The target was the ribosomal silencing factor RsfS from Chloroflexota, with the sequence: MARGFANFLENKKGEDIVLLDIKGIASFTDYFVIVNGTSSRMLQSLANALVREVKSEYHLNSLPEGQPDLGWVLLDYGDVVVHLFSPEQRDFYRLEELWSEGKVILHLM

The starting design was a 71-residue minibinder with the sequence: MSKKEIASRRFIARLFRDLLKTEFGKKVLEYMLKKVGAKSIDELIESQVKKGKAAALKLVAEGAKEVRKQQ

Predicted complex (target, then binder):
Amino acid sequence: MARGFANFLENKKGEDIVLLDIKGIASFTDYFVIVNGTSSRMLQSLANALVREVKSEYHLNSLPEGQPDLGWVLLDYGDVVVHLFSPEQRDFYRLEELWSEGKVILHLM
Amino acid sequence: MSKKEIASRRFIARLFRDLLKTEFGKKVLEYMLKKVGAKSIDELIESQVKKGKAAALKLVAEGAKEVRKQQ
């Protein structure tokens, strides 16, 4: 499931995609999928496309949280949490450093 | 309390309680308590439930950034 999300986001032109395994490190999820979109419009487009794909292929729903124009959108699917970032907000927060003990499963540029 | 708020509380509680596992995380939590004006981790969790999971993650990330500046 998490690999499918990452591959789909790459196909939709998401950039710098990281799949991070945080089982045993975090108690609130098992995986992070982190992706860049180059504009607020692209962040909205990626989020909408992923929501449709995950509903169609996995029969799961998520209500997006955060705001594309602020550069960070969250999709919580339970075992997988997806972070859609502007490059600026990703570099500013360095979210993946908080869980740096996790295993990087995939890194798609 | 709605199903959405119950799920958010569970996520946020786990997120914040995970911070207690390391000394770095404890410093982040201390920053978050001061910033919000909360007196306990439970009060901090409650303060974020209405704001949502993204807001809670943002607070953690901000705290981490601030703690790293002090090292």

The site on the target comprised strand residues including W72, L74 and D76, a helical stretch from F92 to W99, and loops bearing A26, S27, F28 and E65. The binder met it mainly through helices 1 and 4. All structures and binding changes described here were computed, and none was checked by measurement. Each variant was compared with the reference, the best design up to that point.

## Variant 1: R14K

Once R14K was introduced, the binder was predicted to bind neither more tightly nor more weakly. In helix 1, lysine lay against the target's S27 and F28 as arginine had, although the backbone hydrogen bond to S27 disappeared. Another long, basic side chain was apparently adequate.

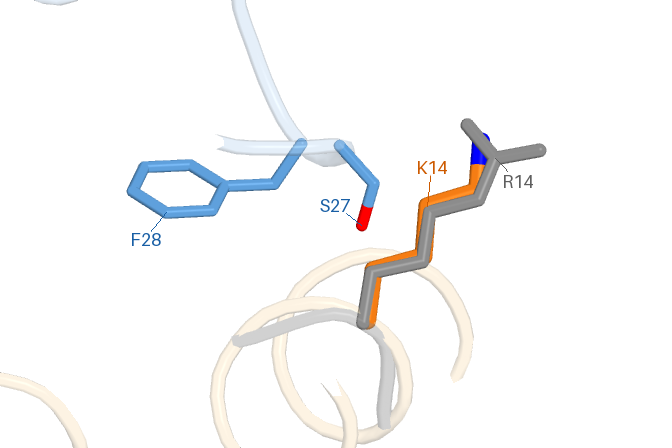
R14K beside the target's S27 and F28, with the old side chain gray, the new one orange and target residues blue. These views use one predicted model apiece and draw its polar contacts as dashes; the text counts only contacts that most of the models share.

## Variant 2: T22L

T22L, compared with the reference, was predicted to preserve affinity. Neither threonine nor leucine at this loop position made lasting contact with the target, and the mutation was not kept.

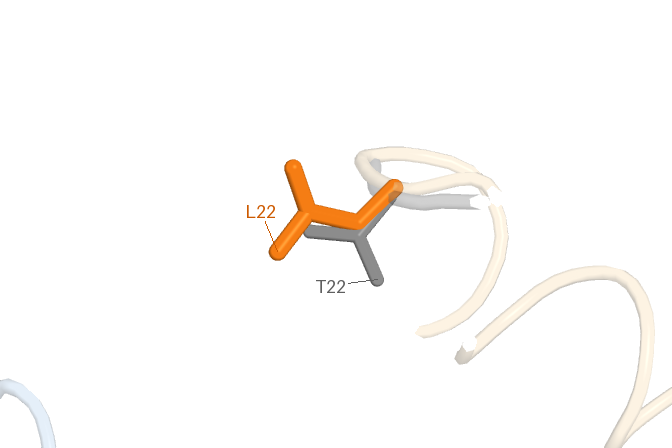
T22L, with no target residue near enough to draw.

## Variant 3: R14H

R14H was evaluated for its effect on binding, and the prediction was unfavorable. Histidine still touched the target's S27 and F28, and exchanged the backbone hydrogen bond to S27 for one from its side chain. These contacts did not explain why it fared worse than lysine, though its shorter reach or weaker charge may have mattered.

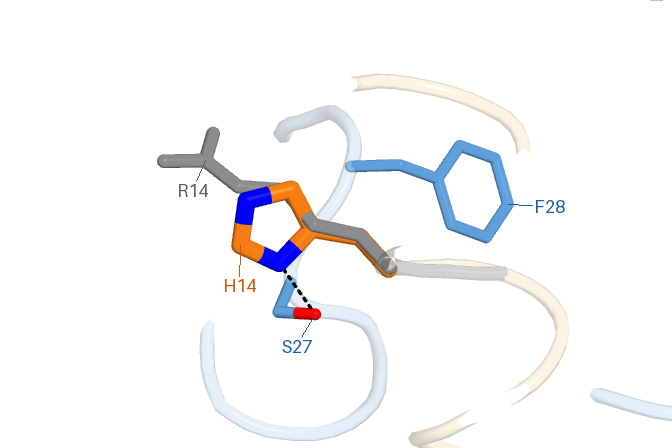
R14H with the target's S27 and F28.

## Variant 4: F11P

The F11P substitution greatly reduced predicted affinity. The phenylalanine in helix 1 had rested on the target's F28, D76 and V81, whereas proline only grazed F28. Loss of the aromatic ring probably cost binding, and proline may also have distorted the helix.

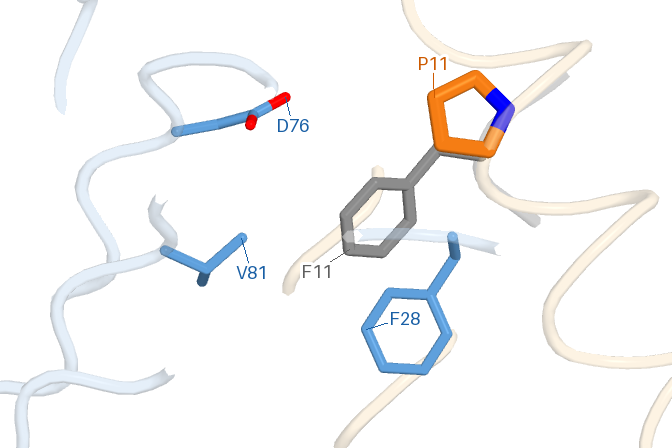
F11P with the target's F28, D76 and V81.

## Variant 5: R68L

With R68L in place, modelled binding was about as tight as before. Leucine gave up the helix 4 arginine's salt bridge to the target's E97 and hydrogen bond to the Y93 backbone. These may have contributed little, or been offset by new contacts elsewhere, such as the binder's L57 meeting W99. The reference was unchanged.

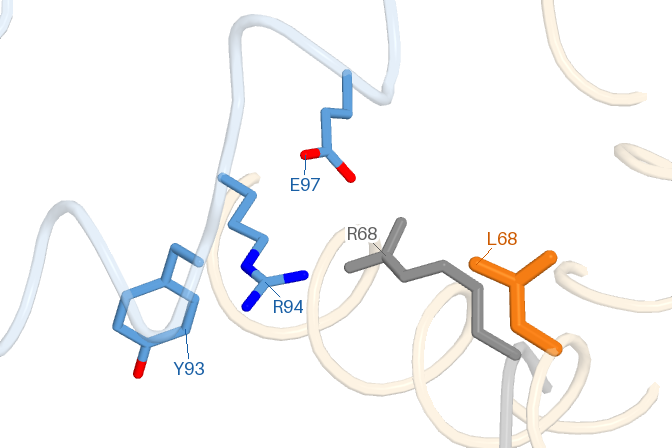
R68L with the target's Y93, R94 and E97.

## Variant 6: L15F/D18L/L57F/K65N

Relative to the reference, L15F/D18L/L57F/K65N was predicted to reduce affinity sharply. No reliable bound structure emerged. Larger rings at binder positions 15 and 57 may have crowded the target's F28 and W72, and leucine could not reproduce the side-chain hydrogen bonds from D18 to S27, but no single cause could be assigned.

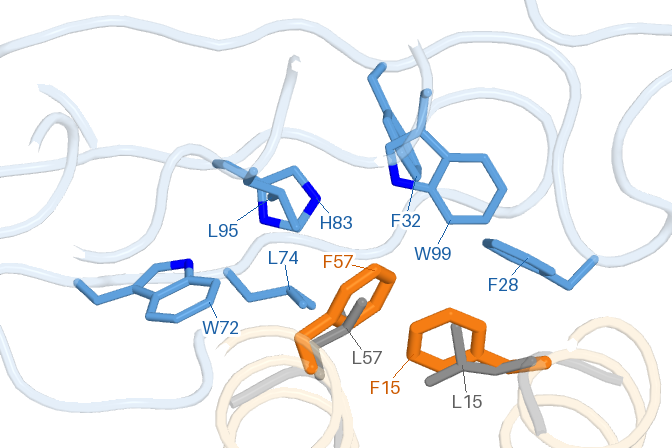
L57F and L15F with target residues including F28, W72, L74 and W99.

## Variant 7: F11Y/R14M/L57M/R68G

The computed verdict on F11Y/R14M/L57M/R68G was unfavorable. The binder's Y11 kept the phenylalanine's partners, and M57 extended beyond the target's W72 and L74 to F28, H83, L95 and W99. However, M14 lost the hydrogen bond to S27, and G68 lost its hold on Y93 and E97. Removing two positive charges or placing glycine in a helix might have outweighed the added packing.

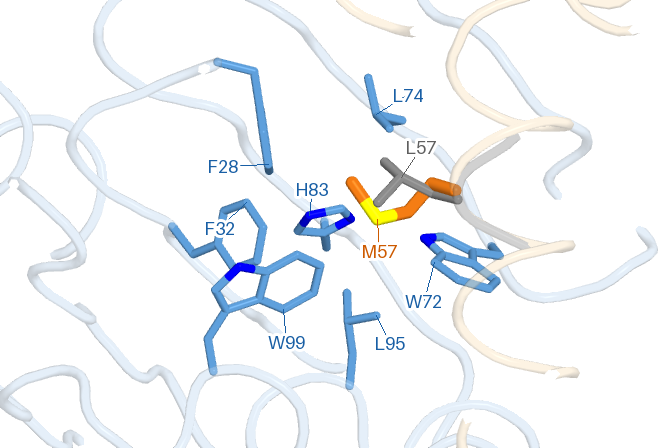
L57M among target residues including F28, W72, L74 and W99.

## Variant 8: K65E

The K65E substitution lowered predicted affinity. The helix 4 lysine had lain against the target's F92, and glutamate instead formed a salt bridge with R94. That pairing apparently did not compensate for leaving F92, and a negative charge may have suited the neighborhood of the target's E97 poorly.

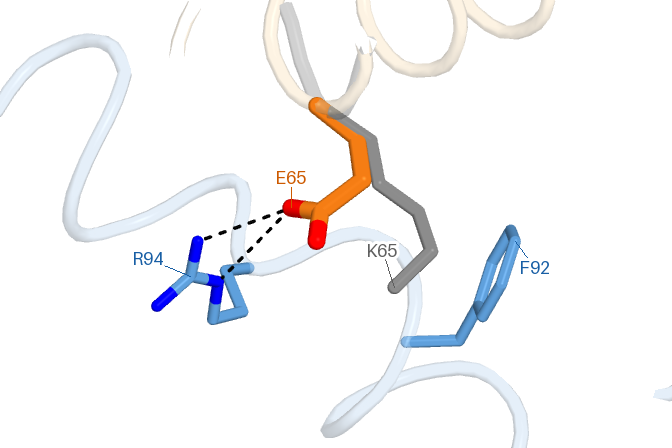
K65E with the target's F92 and R94.

## Variant 9: R9Y/R10N/R14K/K65R

Once R9Y/R10N/R14K/K65R was introduced, the design was predicted to be a tighter binder, and it became the reference. Binder positions 9 and 10 had no stable target contact before or after, and K14 stayed against S27 and F28. R65 kept the packing against the target's F92 and added a hydrogen bond to its backbone. This was a plausible source of the gain, but K65R was never tested alone.

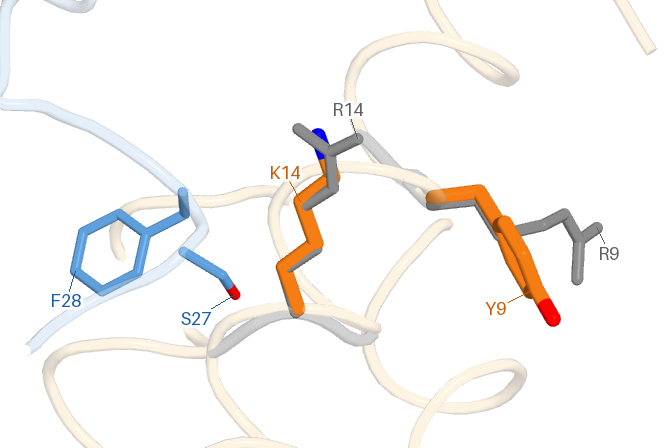
R14K and R9Y, shown with the target's S27 and F28.

## Variant 10: L15I/D18E/K21L/R65F

L15I/D18E/K21L/R65F was expected to bind far more weakly than the new reference. The binder's I15 kept the target's F28 but lost W99, E18 kept its hydrogen bonds to S27 but lost A26, and L21 lost a faint contact with I25. F65 left F92 and only brushed R94. Both helices thus gave up contacts, and their shares of the loss could not be separated.

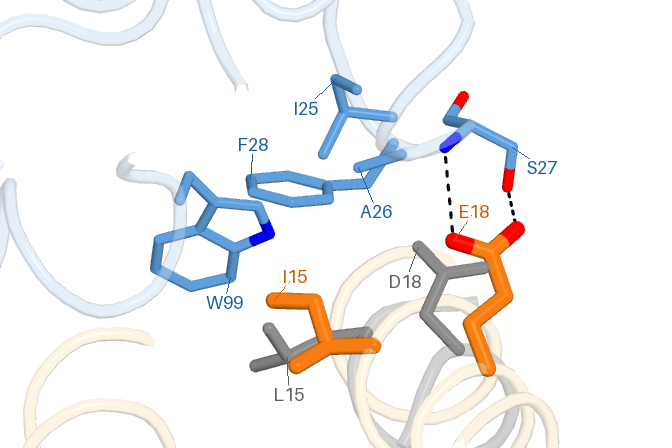
D18E and L15I with the target's I25 to F28 and W99.

## Variant 11: D18Y/K53Q/K58E/R65K

The prediction for D18Y/K53Q/K58E/R65K was strongly unfavorable. The complex could not be modelled with confidence. Glutamine lacked the charge through which the binder's K53 had paired with the target's E65 and D76, while tyrosine was probably too bulky for the place of D18 beside S27. The other two mutations may also have contributed.

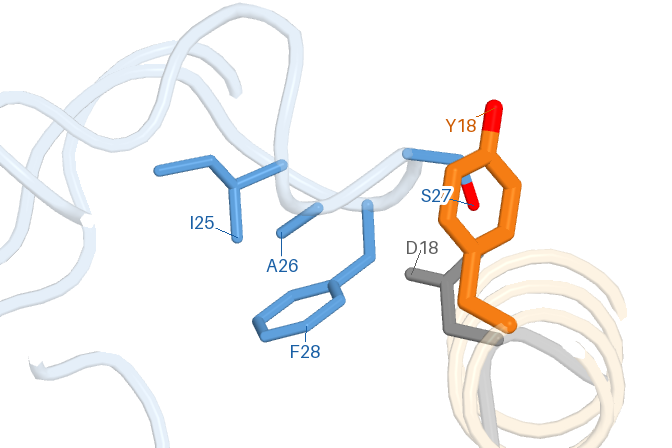
D18Y laid onto the earlier design's pose, with the target's I25 to F28.

## Variant 12: T22L

The T22L substitution, now made in the new reference, was neutral with respect to predicted affinity. This loop position again stayed clear of the target, and threonine was retained.

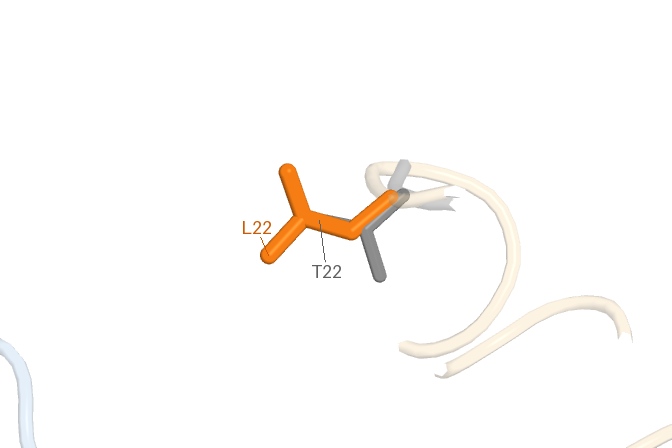
T22L, with no target residue within drawing range.

## Variant 13: K14N/L15Y/D18M/K53W

Once K14N/L15Y/D18M/K53W was introduced, the binder became much weaker by prediction. Its placement on the target was uncertain. Three mutations altered the helix 1 surface that had faced the target's S27 and F28, and the fourth put a large, uncharged ring where lysine had bridged E65 and D76. Either disturbance might have sufficed.

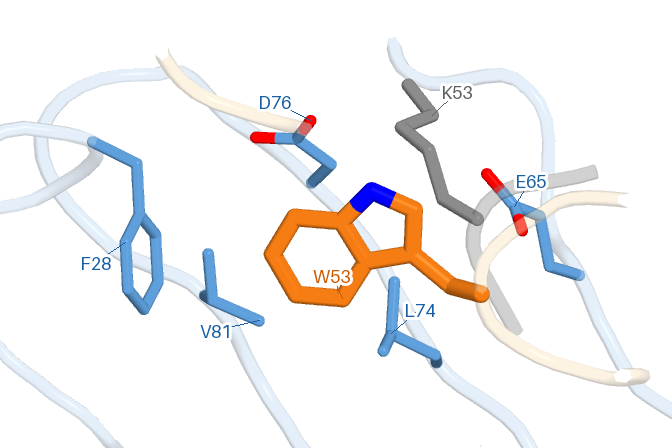
K53W with target residues including E65, L74 and D76.

## Variant 14: D18E

D18E, compared with the reference, was predicted to reduce affinity greatly. Glutamate still hydrogen-bonded to the target's S27 and its backbone, but no longer fitted closely against A26 and S27. Elsewhere, the binder's F24 lost the target's L98, and A54 lost L74. Since the charge was unchanged, the extra methylene group probably pushed the binder out of its close fit.

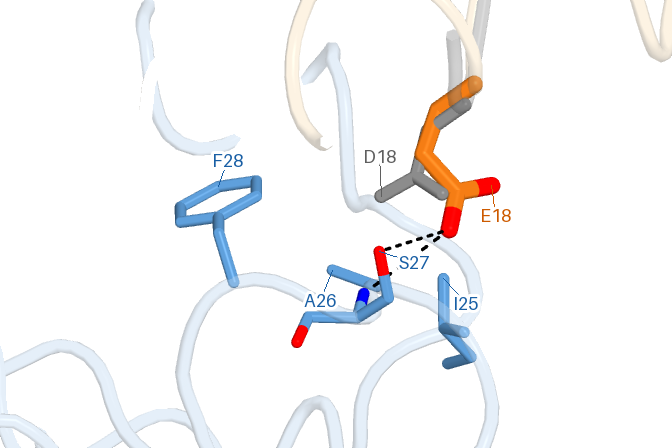
D18E beside the target's I25 to F28.

## Variant 15: G52S/K53R/K58A/A64P

Evaluation of G52S/K53R/K58A/A64P gave a very unfavorable binding prediction. No dependable binding arrangement was found. Proline may have disrupted helix 4 beside the target's L98, and alanine removed most of the side chain that had lain along W72 and Y93. The effects of the two mutations near the target's E65 remained unresolved.

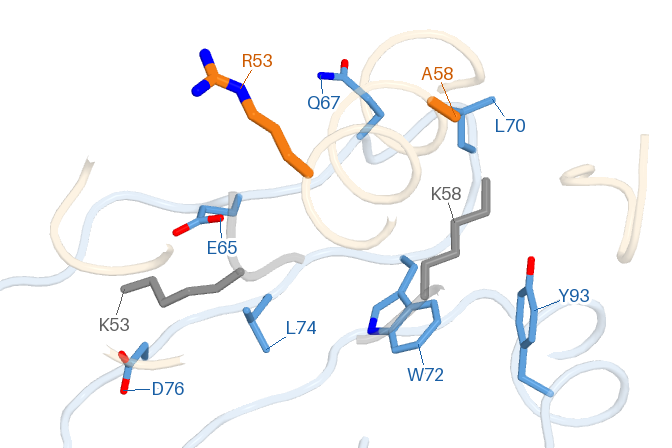
K53R and K58A laid onto the earlier design's pose, with target residues including E65, W72, D76 and Y93.

## Variant 16: F11Q/D18N/F24V/E62Q

The F11Q/D18N/F24V/E62Q substitutions together caused a large fall in predicted affinity. The model settled on no trustworthy complex. The binder lost the rings that had met the target's F28 and L98, along with the negative charges beside S27 and Y93, and any of these losses could have contributed.

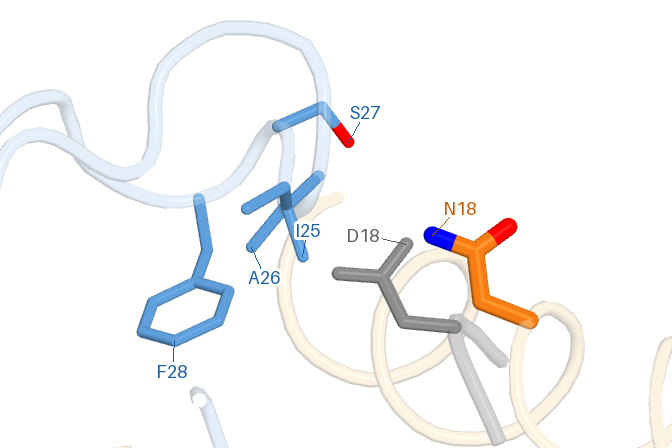
D18N with the target's I25 to F28.

## Variant 17: L57M

With L57M introduced alone, the design was predicted to bind more tightly and became the reference. Leucine had contacted the target's W72 and L74, whereas methionine also reached F28, H83, L95 and W99. Its longer, flexible side chain probably filled this largely hydrophobic pocket more completely. The same contacts had appeared in variant 7, suggesting that the accompanying mutations had masked the benefit there.

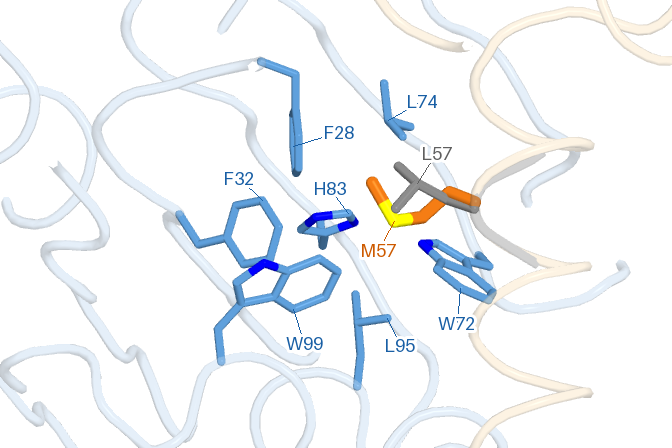
L57M with target residues including F28, W72, L74, H83, L95 and W99.

## Variant 18: A64G

A64G was predicted to preserve the affinity of the reference. Removing the methyl group left only a glancing contact with the target's L98, so this packing appeared to contribute little. Alanine was retained.

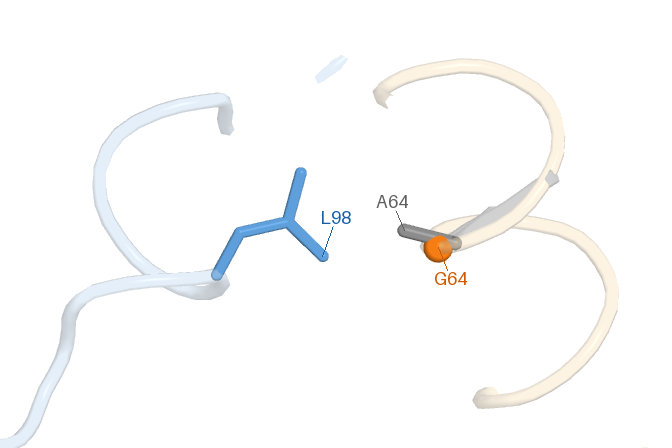
A64G with the target's L98.

## Variant 19: K3E

K3E was assessed for its effect on binding, and the prediction was neutral. Neither residue at this helix 1 position engaged the target, which probably explained why charge reversal was tolerated. The mutation was not kept.

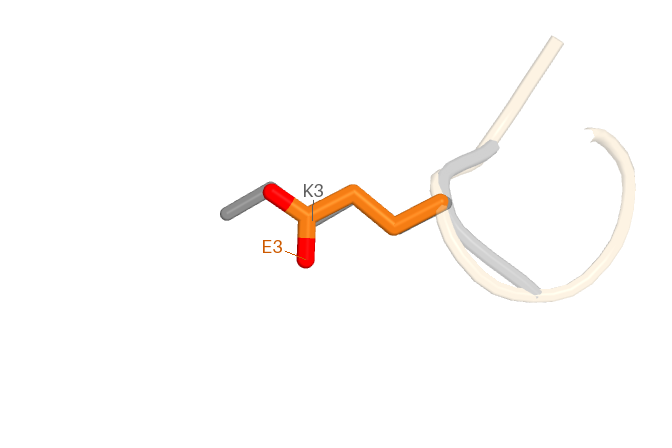
K3E, with no target residue close enough to draw.

## The resulting design and the target's preferences

The best design was variant 17, which carried R9Y/R10N/R14K/L57M/K65R and was predicted, with a confidently modelled interface, to bind far better than the starting design. Its sequence was: MSKKEIASYNFIAKLFRDLLKTEFGKKVLEYMLKKVGAKSIDELIESQVKKGKAAAMKLVAEGAREVRKQQ

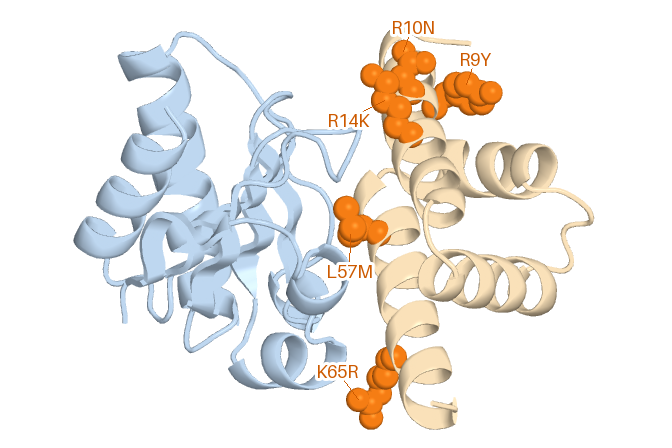
The final complex, with the target pale blue, the binder pale orange and the side chains that differ from the start as orange spheres.

In helix 1, the predictions favored phenylalanine at binder position 11 and leucine at 15 against the target's F28, a long basic residue at 14, and aspartate at 18 beside A26 and S27. In helix 4, they favored methionine at 57, filling the pocket around the target's W72, L74 and W99. The best design also had lysine at 53 bridging the target's E65 and D76 and arginine at 65 against F92, although neither these choices nor L15 was tested in isolation.

Single changes at binder positions 3, 22, 64 and 68 were tolerated without predicted gain. The predictions argued against proline at 11, histidine at 14, glutamate at 65 and, despite its unchanged charge and preserved hydrogen bonds, glutamate at 18.